Antibody recognition of a bacterial HicB family antitoxin

The target was a HicB family antitoxin from a bacterial type II toxin-antitoxin system, possibly a single domain of the full protein. The binder was an antibody Fv.

Target sequence: MKRFLVIIEQGKDNFSAYAPDLPGCVATGATYDDTLATMYEAIEFHLEAMIEDGEEIPSSPFSMTAYLAVPEPALRKAA

Starting design: VH: QVQLQQPGAEVVKPGASVRLSCKASGYTFTKSIINWVKQRPGQGLEWIGNIDIYYDEINHNEKFKSKATLTADTSSSTAYMQLSSLTSDDSAVYYCARQRVYSLSKEYWGQGTTLTVSS VL: DVQMTQSPASLSVSVGETVTITCRASENIRFFLAWYQQKQGKSPQLLVYAAKYLAAGVPSRFSGSGSGTQYSLKINSLQSEDFGSYYCQHLNGNPYTFGSGTKLEIK

Predicted starting complex, target first:
């Protein structure tokens, strides 16, 4: 079992997914859950194609993401 | 090795139709998308359309929707593009290019077929 | 349809110079953009996919960047084998429009 971080973004009319360790591998879907399920298949296809093309499967070390909320700096008062 | 084999040249008369072939080898044809691209002499690249062989879907650039018909034969791993009602404006090099399903790239291109429409 | 405005149309440059080619999309295409190189008489070859990732075997002097509507291909320390034509293509919906191309010439 290999683990890949997946990032899902909401667009105007759909969702899209990508994996930073598999550049160019993408999926889209109408909902978050559909997009995640489609991304699983996309990763399987991508790894299969990499093996067929003689490419090395990347190492995917454990990684974590976070959002940090910081205040926007105030503008300096003009003279 | 991934290869897309196209015939080098085709010469046809105006008003006729022609079917251009793109034979794939060295990969799983049924998990791929074949794109077709036109290039007139001294001109840039023009996307004609593609055929997604896994989902059995065809997408055309609207400009080419009545000109080009895209098909595939999975038993021979060959994609086809039929061009109809040929005129001199159809004289060009036509490329096929493989795109993996779920991919943002076309890594492998055929060598192109030079189509000459001549009376 | 998404329009792709590629510039410049041509460049005349010397070996060793640094070159930047740009593509502007008429709407946000996210990172759904590729760059291709075409040498005279040859089929196009993939250089960059997903805006910034180099295809296998592409030298590190090539780099892609950009987001949203603005994208660039940069060639550092140009080599003699880099002369030819360059095309961007978006992949954010039908039609998958190419840019008009940039011809890169010696001198």

The site comprised strand residues Ser16 to Tyr18 and Cys25 to Thr28, nearby loops, and a helical face running from Thr38 to Asp53. Antibody residues are marked VH or VL and numbered sequentially along each chain, while unmarked residues belong to the target. All structures and binding outcomes were computed, not measured. Each round was compared with the parent, the best design up to that point.

1. VH Tyr102Trp, in CDR-H3, weakened predicted binding. Neither the starting design nor this variant could be placed reliably on the target, so no contact explained the cost of the larger ring. The change was dropped.

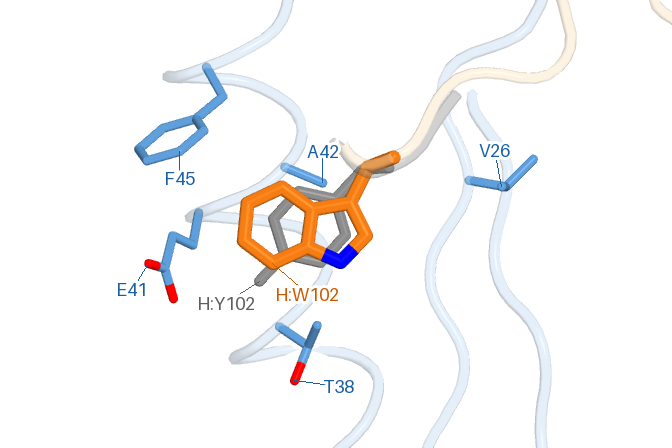
VH Tyr102Trp near Val26, Glu41 and Phe45, with the old side chain in gray, the new one in orange and target residues in blue. The close-ups each come from a single predicted structure, whose polar contacts are dashed; the text counts only contacts that most of the models share.

2. VH Arg98Tyr/Tyr102Ile underperformed in silico and was discarded. The pair removed a positive charge from CDR-H3 and replaced a ring with a branched aliphatic group. The binding geometry remained uncertain, and the effects of the changes could not be separated.

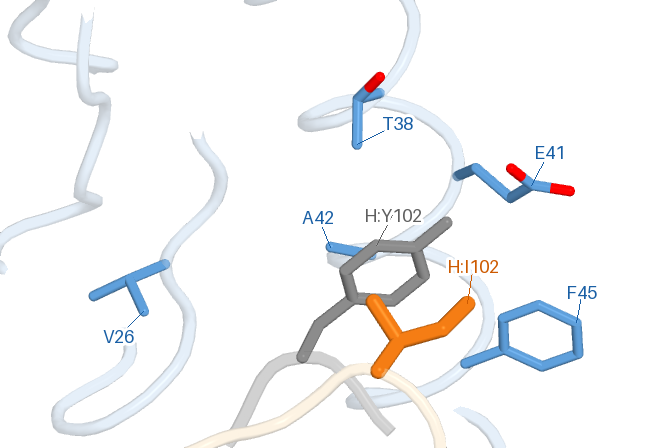
VH Tyr102Ile with Val26, Thr38, Glu41, Ala42 and Phe45.

3. With VL Phe32Tyr, in CDR-L1, predicted binding was stronger, and the variant became the parent. The complex now had a well-defined arrangement, with the tyrosine resting against Val26. The ring suited that nonpolar strand residue, but the contacts did not reveal why the added hydroxyl helped.

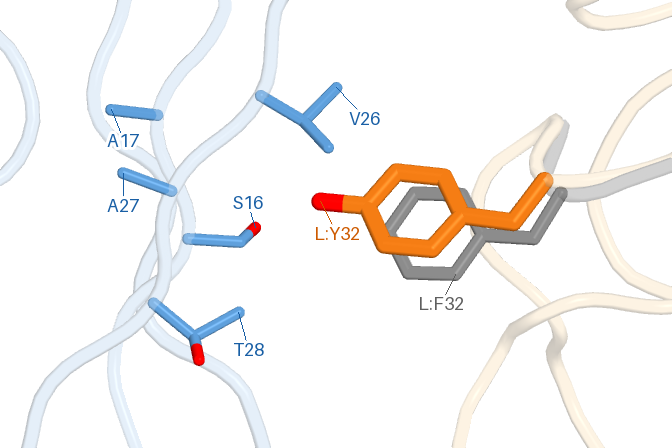
VL Phe32Tyr beside Ser16, Val26 and Thr28.

4. VH Lys31Arg with VL Ala55Asp outperformed the parent by a wide margin in silico, and both were carried forward. In CDR-H1, arginine preserved the lysine's salt bridge to Glu48 and also lay against Phe45, as its flat guanidinium group is well suited to do. Nearby, VH Tyr54 took over hydrogen bonding to Glu41 from VH Tyr55, and VH Lys106 paired with Asp53, although VH Val101 left Phe45. VL position 55 made no lasting contact in either form. Arginine thus offered the more visible explanation, but it was not tested alone.

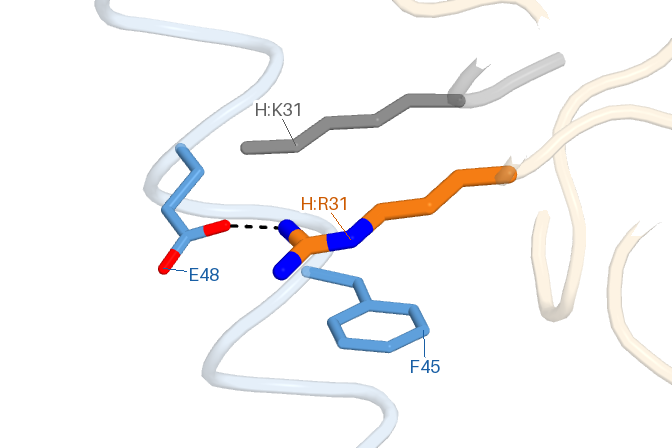
VH Lys31Arg with Phe45 and Glu48.

5. VH Leu104Asn made predicted binding much weaker and was rejected. Like leucine, this CDR-H3 asparagine formed a main-chain hydrogen bond with Gly24 and sat against Gly24 and Val26. The likely cost was a polar amide on a nonpolar patch. Salt bridges also rearranged, with VH Arg100 trading Glu52 for Glu55, and VL Arg30 lost its hydrogen bond to Asn14.

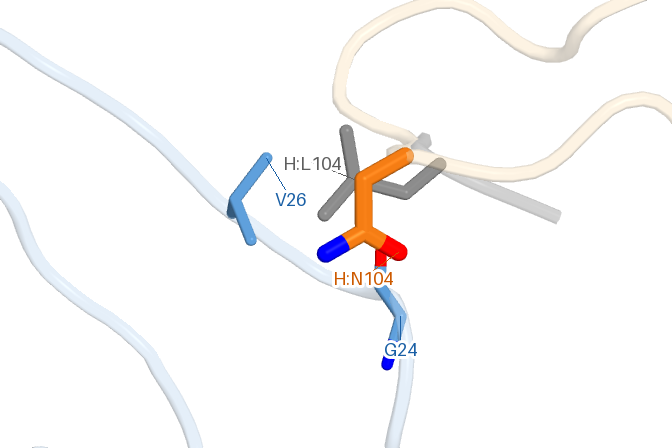
VH Leu104Asn with Gly24 and Val26.

6. VH Arg31Gln/Arg100Lys fell far below the parent in silico and was set aside. Glutamine still touched Phe45 but had no charge with which to pair with Glu48. The CDR-H3 lysine stayed against Ala49, yet bridged to Glu55 instead of the arginine's partners, Glu52 and Asp53. Poorer pairing with the acidic helix was a plausible cause, with either change possibly responsible.

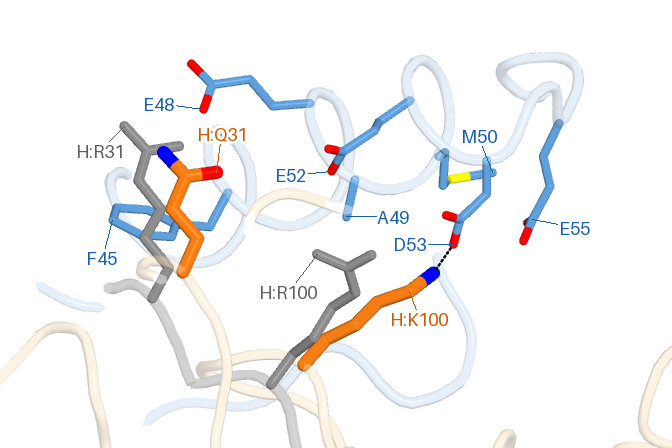
VH Arg31Gln/Arg100Lys with Phe45, Glu48, Ala49, Glu52, Asp53 and Glu55.

7. After VH Tyr102Thr and VL Tyr49Ser, predicted binding was far weaker, so the parent stood. VH Tyr102 had linked strand and helix: its backbone hydrogen-bonded to that of Val26, while its side chain nestled among Thr38, Glu41, Ala42 and Phe45 and hydrogen-bonded to Glu41. The framework residue VL Tyr49 had covered Pro23 and Gly24. The variant had no dependable placement, probably because small side chains could not replace those aromatic surfaces.

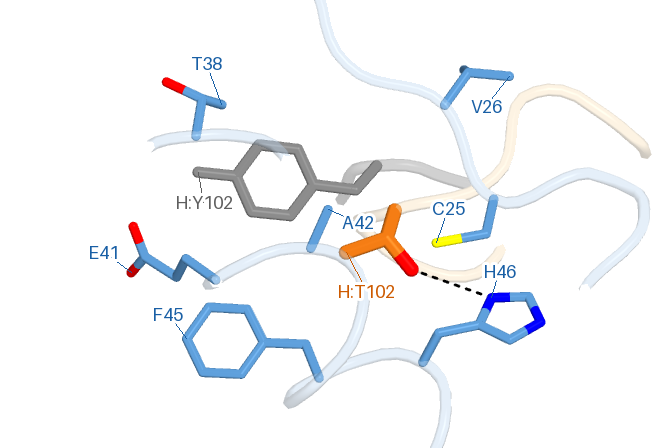
VH Tyr102Thr with Val26, Thr38, Glu41, Ala42 and Phe45.

8. VL Arg30Glu/Tyr32Phe/Asp55Ala underperformed badly in silico and was not kept. VL Arg30 had hydrogen-bonded to Asn14 and leaned on Ser16, whereas glutamate, of opposite charge, found no stable partner. Phenylalanine gave up the tyrosine's contact with Val26, consistent with round 3, and VL position 55 remained out of contact. A loosened CDR-L1 probably outweighed a new hydrogen bond from VL Tyr49 to the Pro23 backbone.

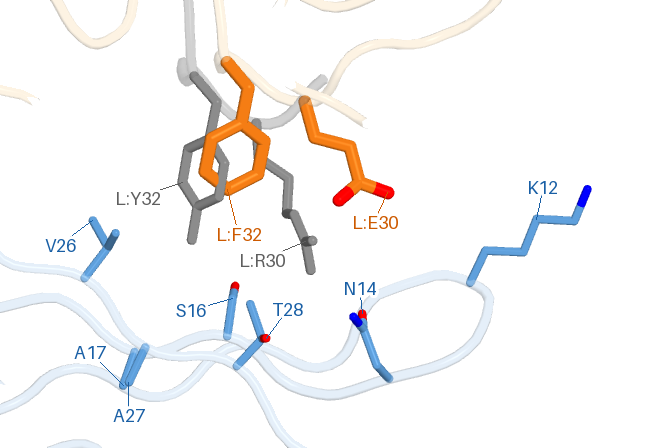
VL Arg30Glu/Tyr32Phe with Asn14, Ser16, Val26 and Thr28.

9. VH Tyr55Lys with VL Lys52Glu/Asn94Thr strengthened predicted binding and gave the next parent. These positions, in CDR-H2, CDR-L2 and CDR-L3 respectively, held no steady contact with the target before or after. VH Val101 returned to Phase45's ring, which suggested an indirect effect, but no individual change could be credited.

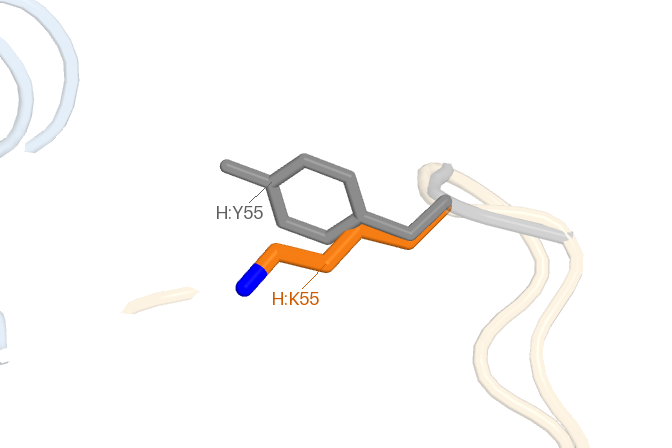
VH Tyr55Lys, with no target residue close enough to be drawn.

10. VH Glu57Lys left predicted binding essentially unchanged and was not adopted. Neither side chain engaged the target from this CDR-H2 position, and adding positive charge there brought no evident benefit despite the acidic site.

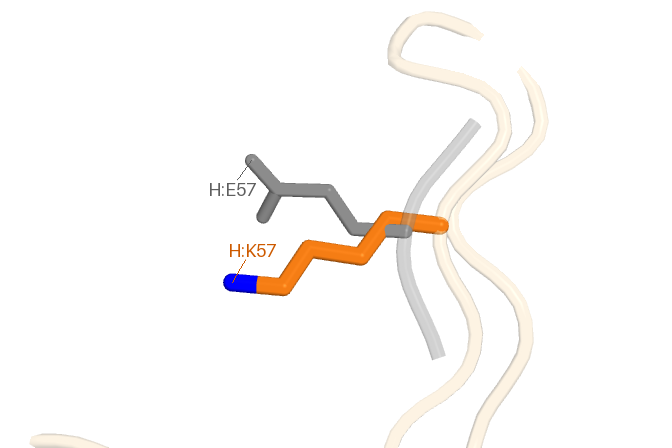
VH Glu57Lys, with no target residue close enough to be drawn.

11. VH Glu107Ile outperformed the parent in silico and was retained. Neither residue at this CDR-H3 position made persistent contact, so the interface did not account for the gain. Removing a negative charge may have eased repulsion from the acidic target or altered the loop's preferred shape.

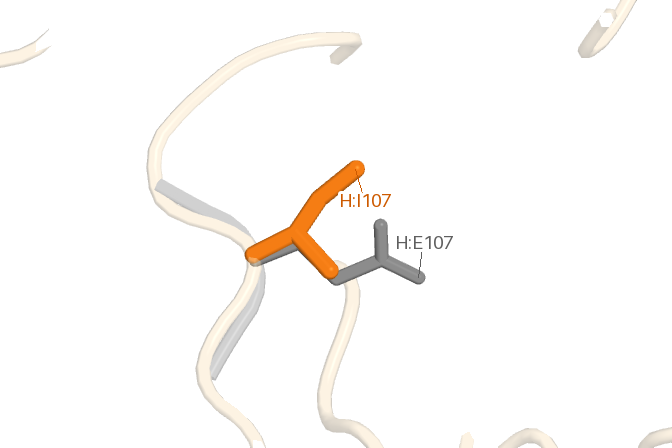
VH Glu107Ile, with no target residue close enough to be drawn.

12. Predicted binding was weaker with VL Tyr32Leu, and tyrosine stayed. Leucine only grazed Val26, and elsewhere VL Arg30 left Ser16 for Gly11 while the VH Thr28 backbone lost its hydrogen bond to Glu52. Since phenylalanine had also fared worse here, hydrophobicity alone seemed insufficient; tyrosine's reach and polar tip may both have mattered.

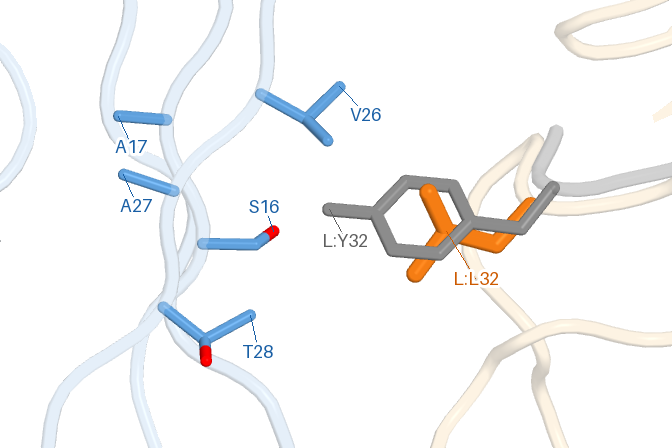
VL Tyr32Leu beside Ser16, Val26 and Thr28.

13. VH Arg31Tyr/Tyr54Phe with VL Tyr32Leu produced much weaker predicted binding and was abandoned. VH Tyr31 kept contact with Phe45 but, like glutamine earlier, formed no salt bridge to Glu48. VH Tyr54 had lain against Glu41 and Phe45 and hydrogen-bonded to the glutamate; phenylalanine, lacking the hydroxyl, merely brushed Glu41. VL Leu32 again made only marginal contact, and VH Thr28 stopped hydrogen bonding to Glu52. The deficit exceeded that of round 12, suggesting an added cost from the VH pair.

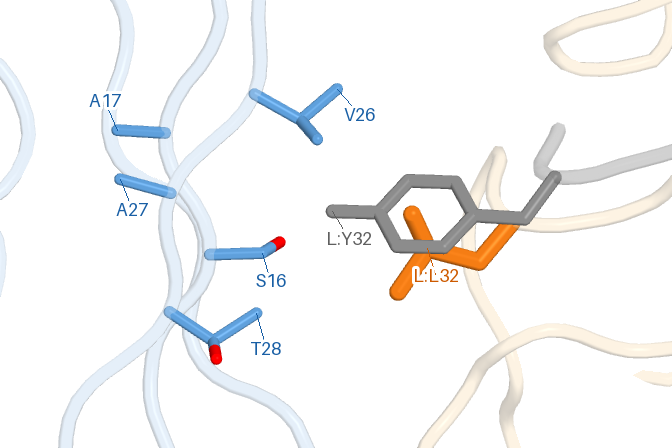
VL Tyr32Leu with Ser16, Ala17, Val26, Ala27 and Thr28.

14. VH Leu104Ser with VL Tyr32Pro underperformed heavily in silico, and the parent was kept. Serine preserved the main-chain bond to Gly24 and still touched Val26, but no longer packed against the glycine. Proline lost the tyrosine's hold on Val26. The antibody shifted, drawing VL Phe31 off Tyr18 and VL Tyr49 off Gly24. As in round 5, the backbone bond seemed insufficient without a nonpolar side chain, although proline may have shared the blame.

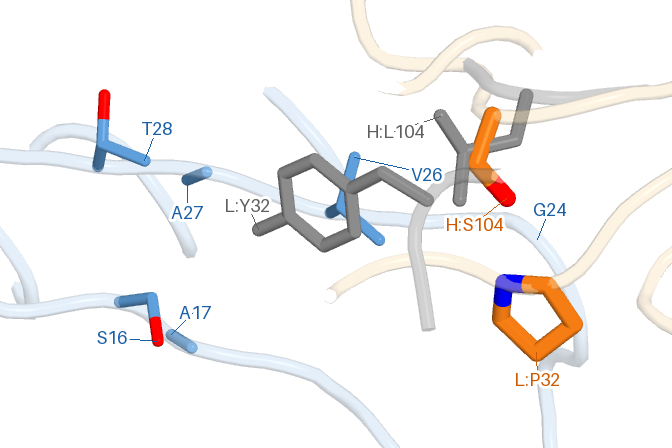
VH Leu104Ser and VL Tyr32Pro with Gly24, Val26 and Thr28.

15. For VH Tyr54Asn/Arg100Asn/Tyr102Arg, predicted binding was far weaker, and none of the changes was kept. They removed the rings that had met Glu41 and Phe45, along with the charge that had paired with Glu52 and Asp53. No credible arrangement of the complex remained. Arginine could in principle pair with Glu41, but was probably a poor fit for the largely nonpolar surroundings of VH position 102.

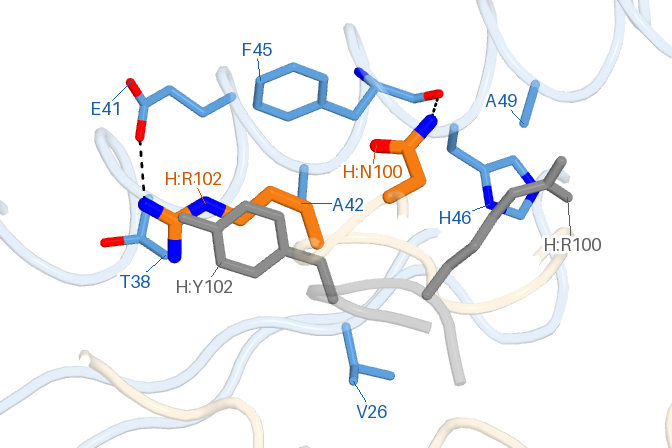
VH Arg100Asn/Tyr102Arg with Val26, Glu41, Phe45, His46 and Ala49.

16. VH Arg100Lys with VL Tyr53Ile underperformed in silico and was rejected. The CDR-L2 isoleucine maintained the tyrosine's contact with Pro23. Lysine retained Ala49 and the salt bridge to Asp53 but lost Glu52, as did the VH Thr28 backbone. Together with round 6, this suggested that arginine's broader charged group spanned the neighboring carboxylates better, although lysine was never tested alone.

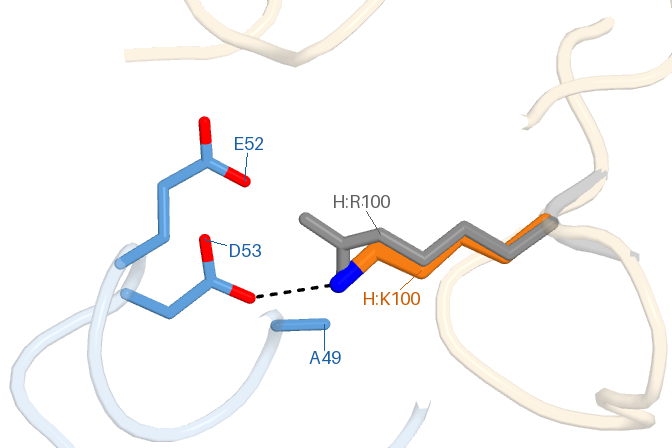
VH Arg100Lys with Ala49, Glu52 and Asp53.

The best design was the parent established in round 11. It carried VH Lys31Arg/Tyr55Lys/Glu107Ile and VL Phe32Tyr/Lys52Glu/Ala55Asp/Asn94Thr, had a confidently modelled interface, and far outperformed the starting design in silico.

Final design: VH: QVQLQQPGAEVVKPGASVRLSCKASGYTFTRSIINWVKQRPGQGLEWIGNIDIYKDEINHNEKFKSKATLTADTSSSTAYMQLSSLTSDDSAVYYCARQRVYSLSKIYWGQGTTLTVSS VL: DVQMTQSPASLSVSVGETVTITCRASENIRFYLAWYQQKQGKSPQLLVYAAEYLDAGVPSRFSGSGSGTQYSLKINSLQSEDFGSYYCQHLNGTPYTFGSGTKLEIK

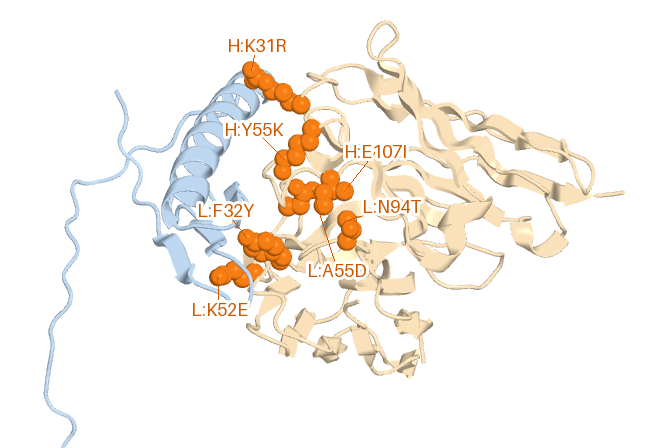
The final complex, with the target in pale blue, the antibody in pale orange and side chains that differ from the start as orange spheres.

The predictions favored a CDR-H3 that paired its backbone with Gly24 and Val26, with tyrosine at VH 102 reaching the helix and nonpolar leucine at VH 104 covering the strand edge. Along the acidic helix, they favored arginine at VH 31 for Phe45 and Glu48, arginine at VH 100 for Glu52 and Asp53, and a tyrosine hydroxyl at VH 54 for Glu41, though these preferences came from combined changes. VH Thr28, VH Val101 and VH Lys106 added contacts with Glu52, Phe45 and Glu55, respectively.

In the light chain, tyrosine was preferred at VL 32 against Val26, supported by VL Arg30 at Asn14 and Ser16, VL Phe31 on Tyr18 and Val26, and VL Tyr49 and VL Tyr53 around Pro23. Outside the contact surface, isoleucine was preferred to glutamate at VH 107. The predictions argued against replacing VH Tyr102 or VL Tyr32, placing a polar residue at VH 104, or giving up the interface arginines, even for lysine.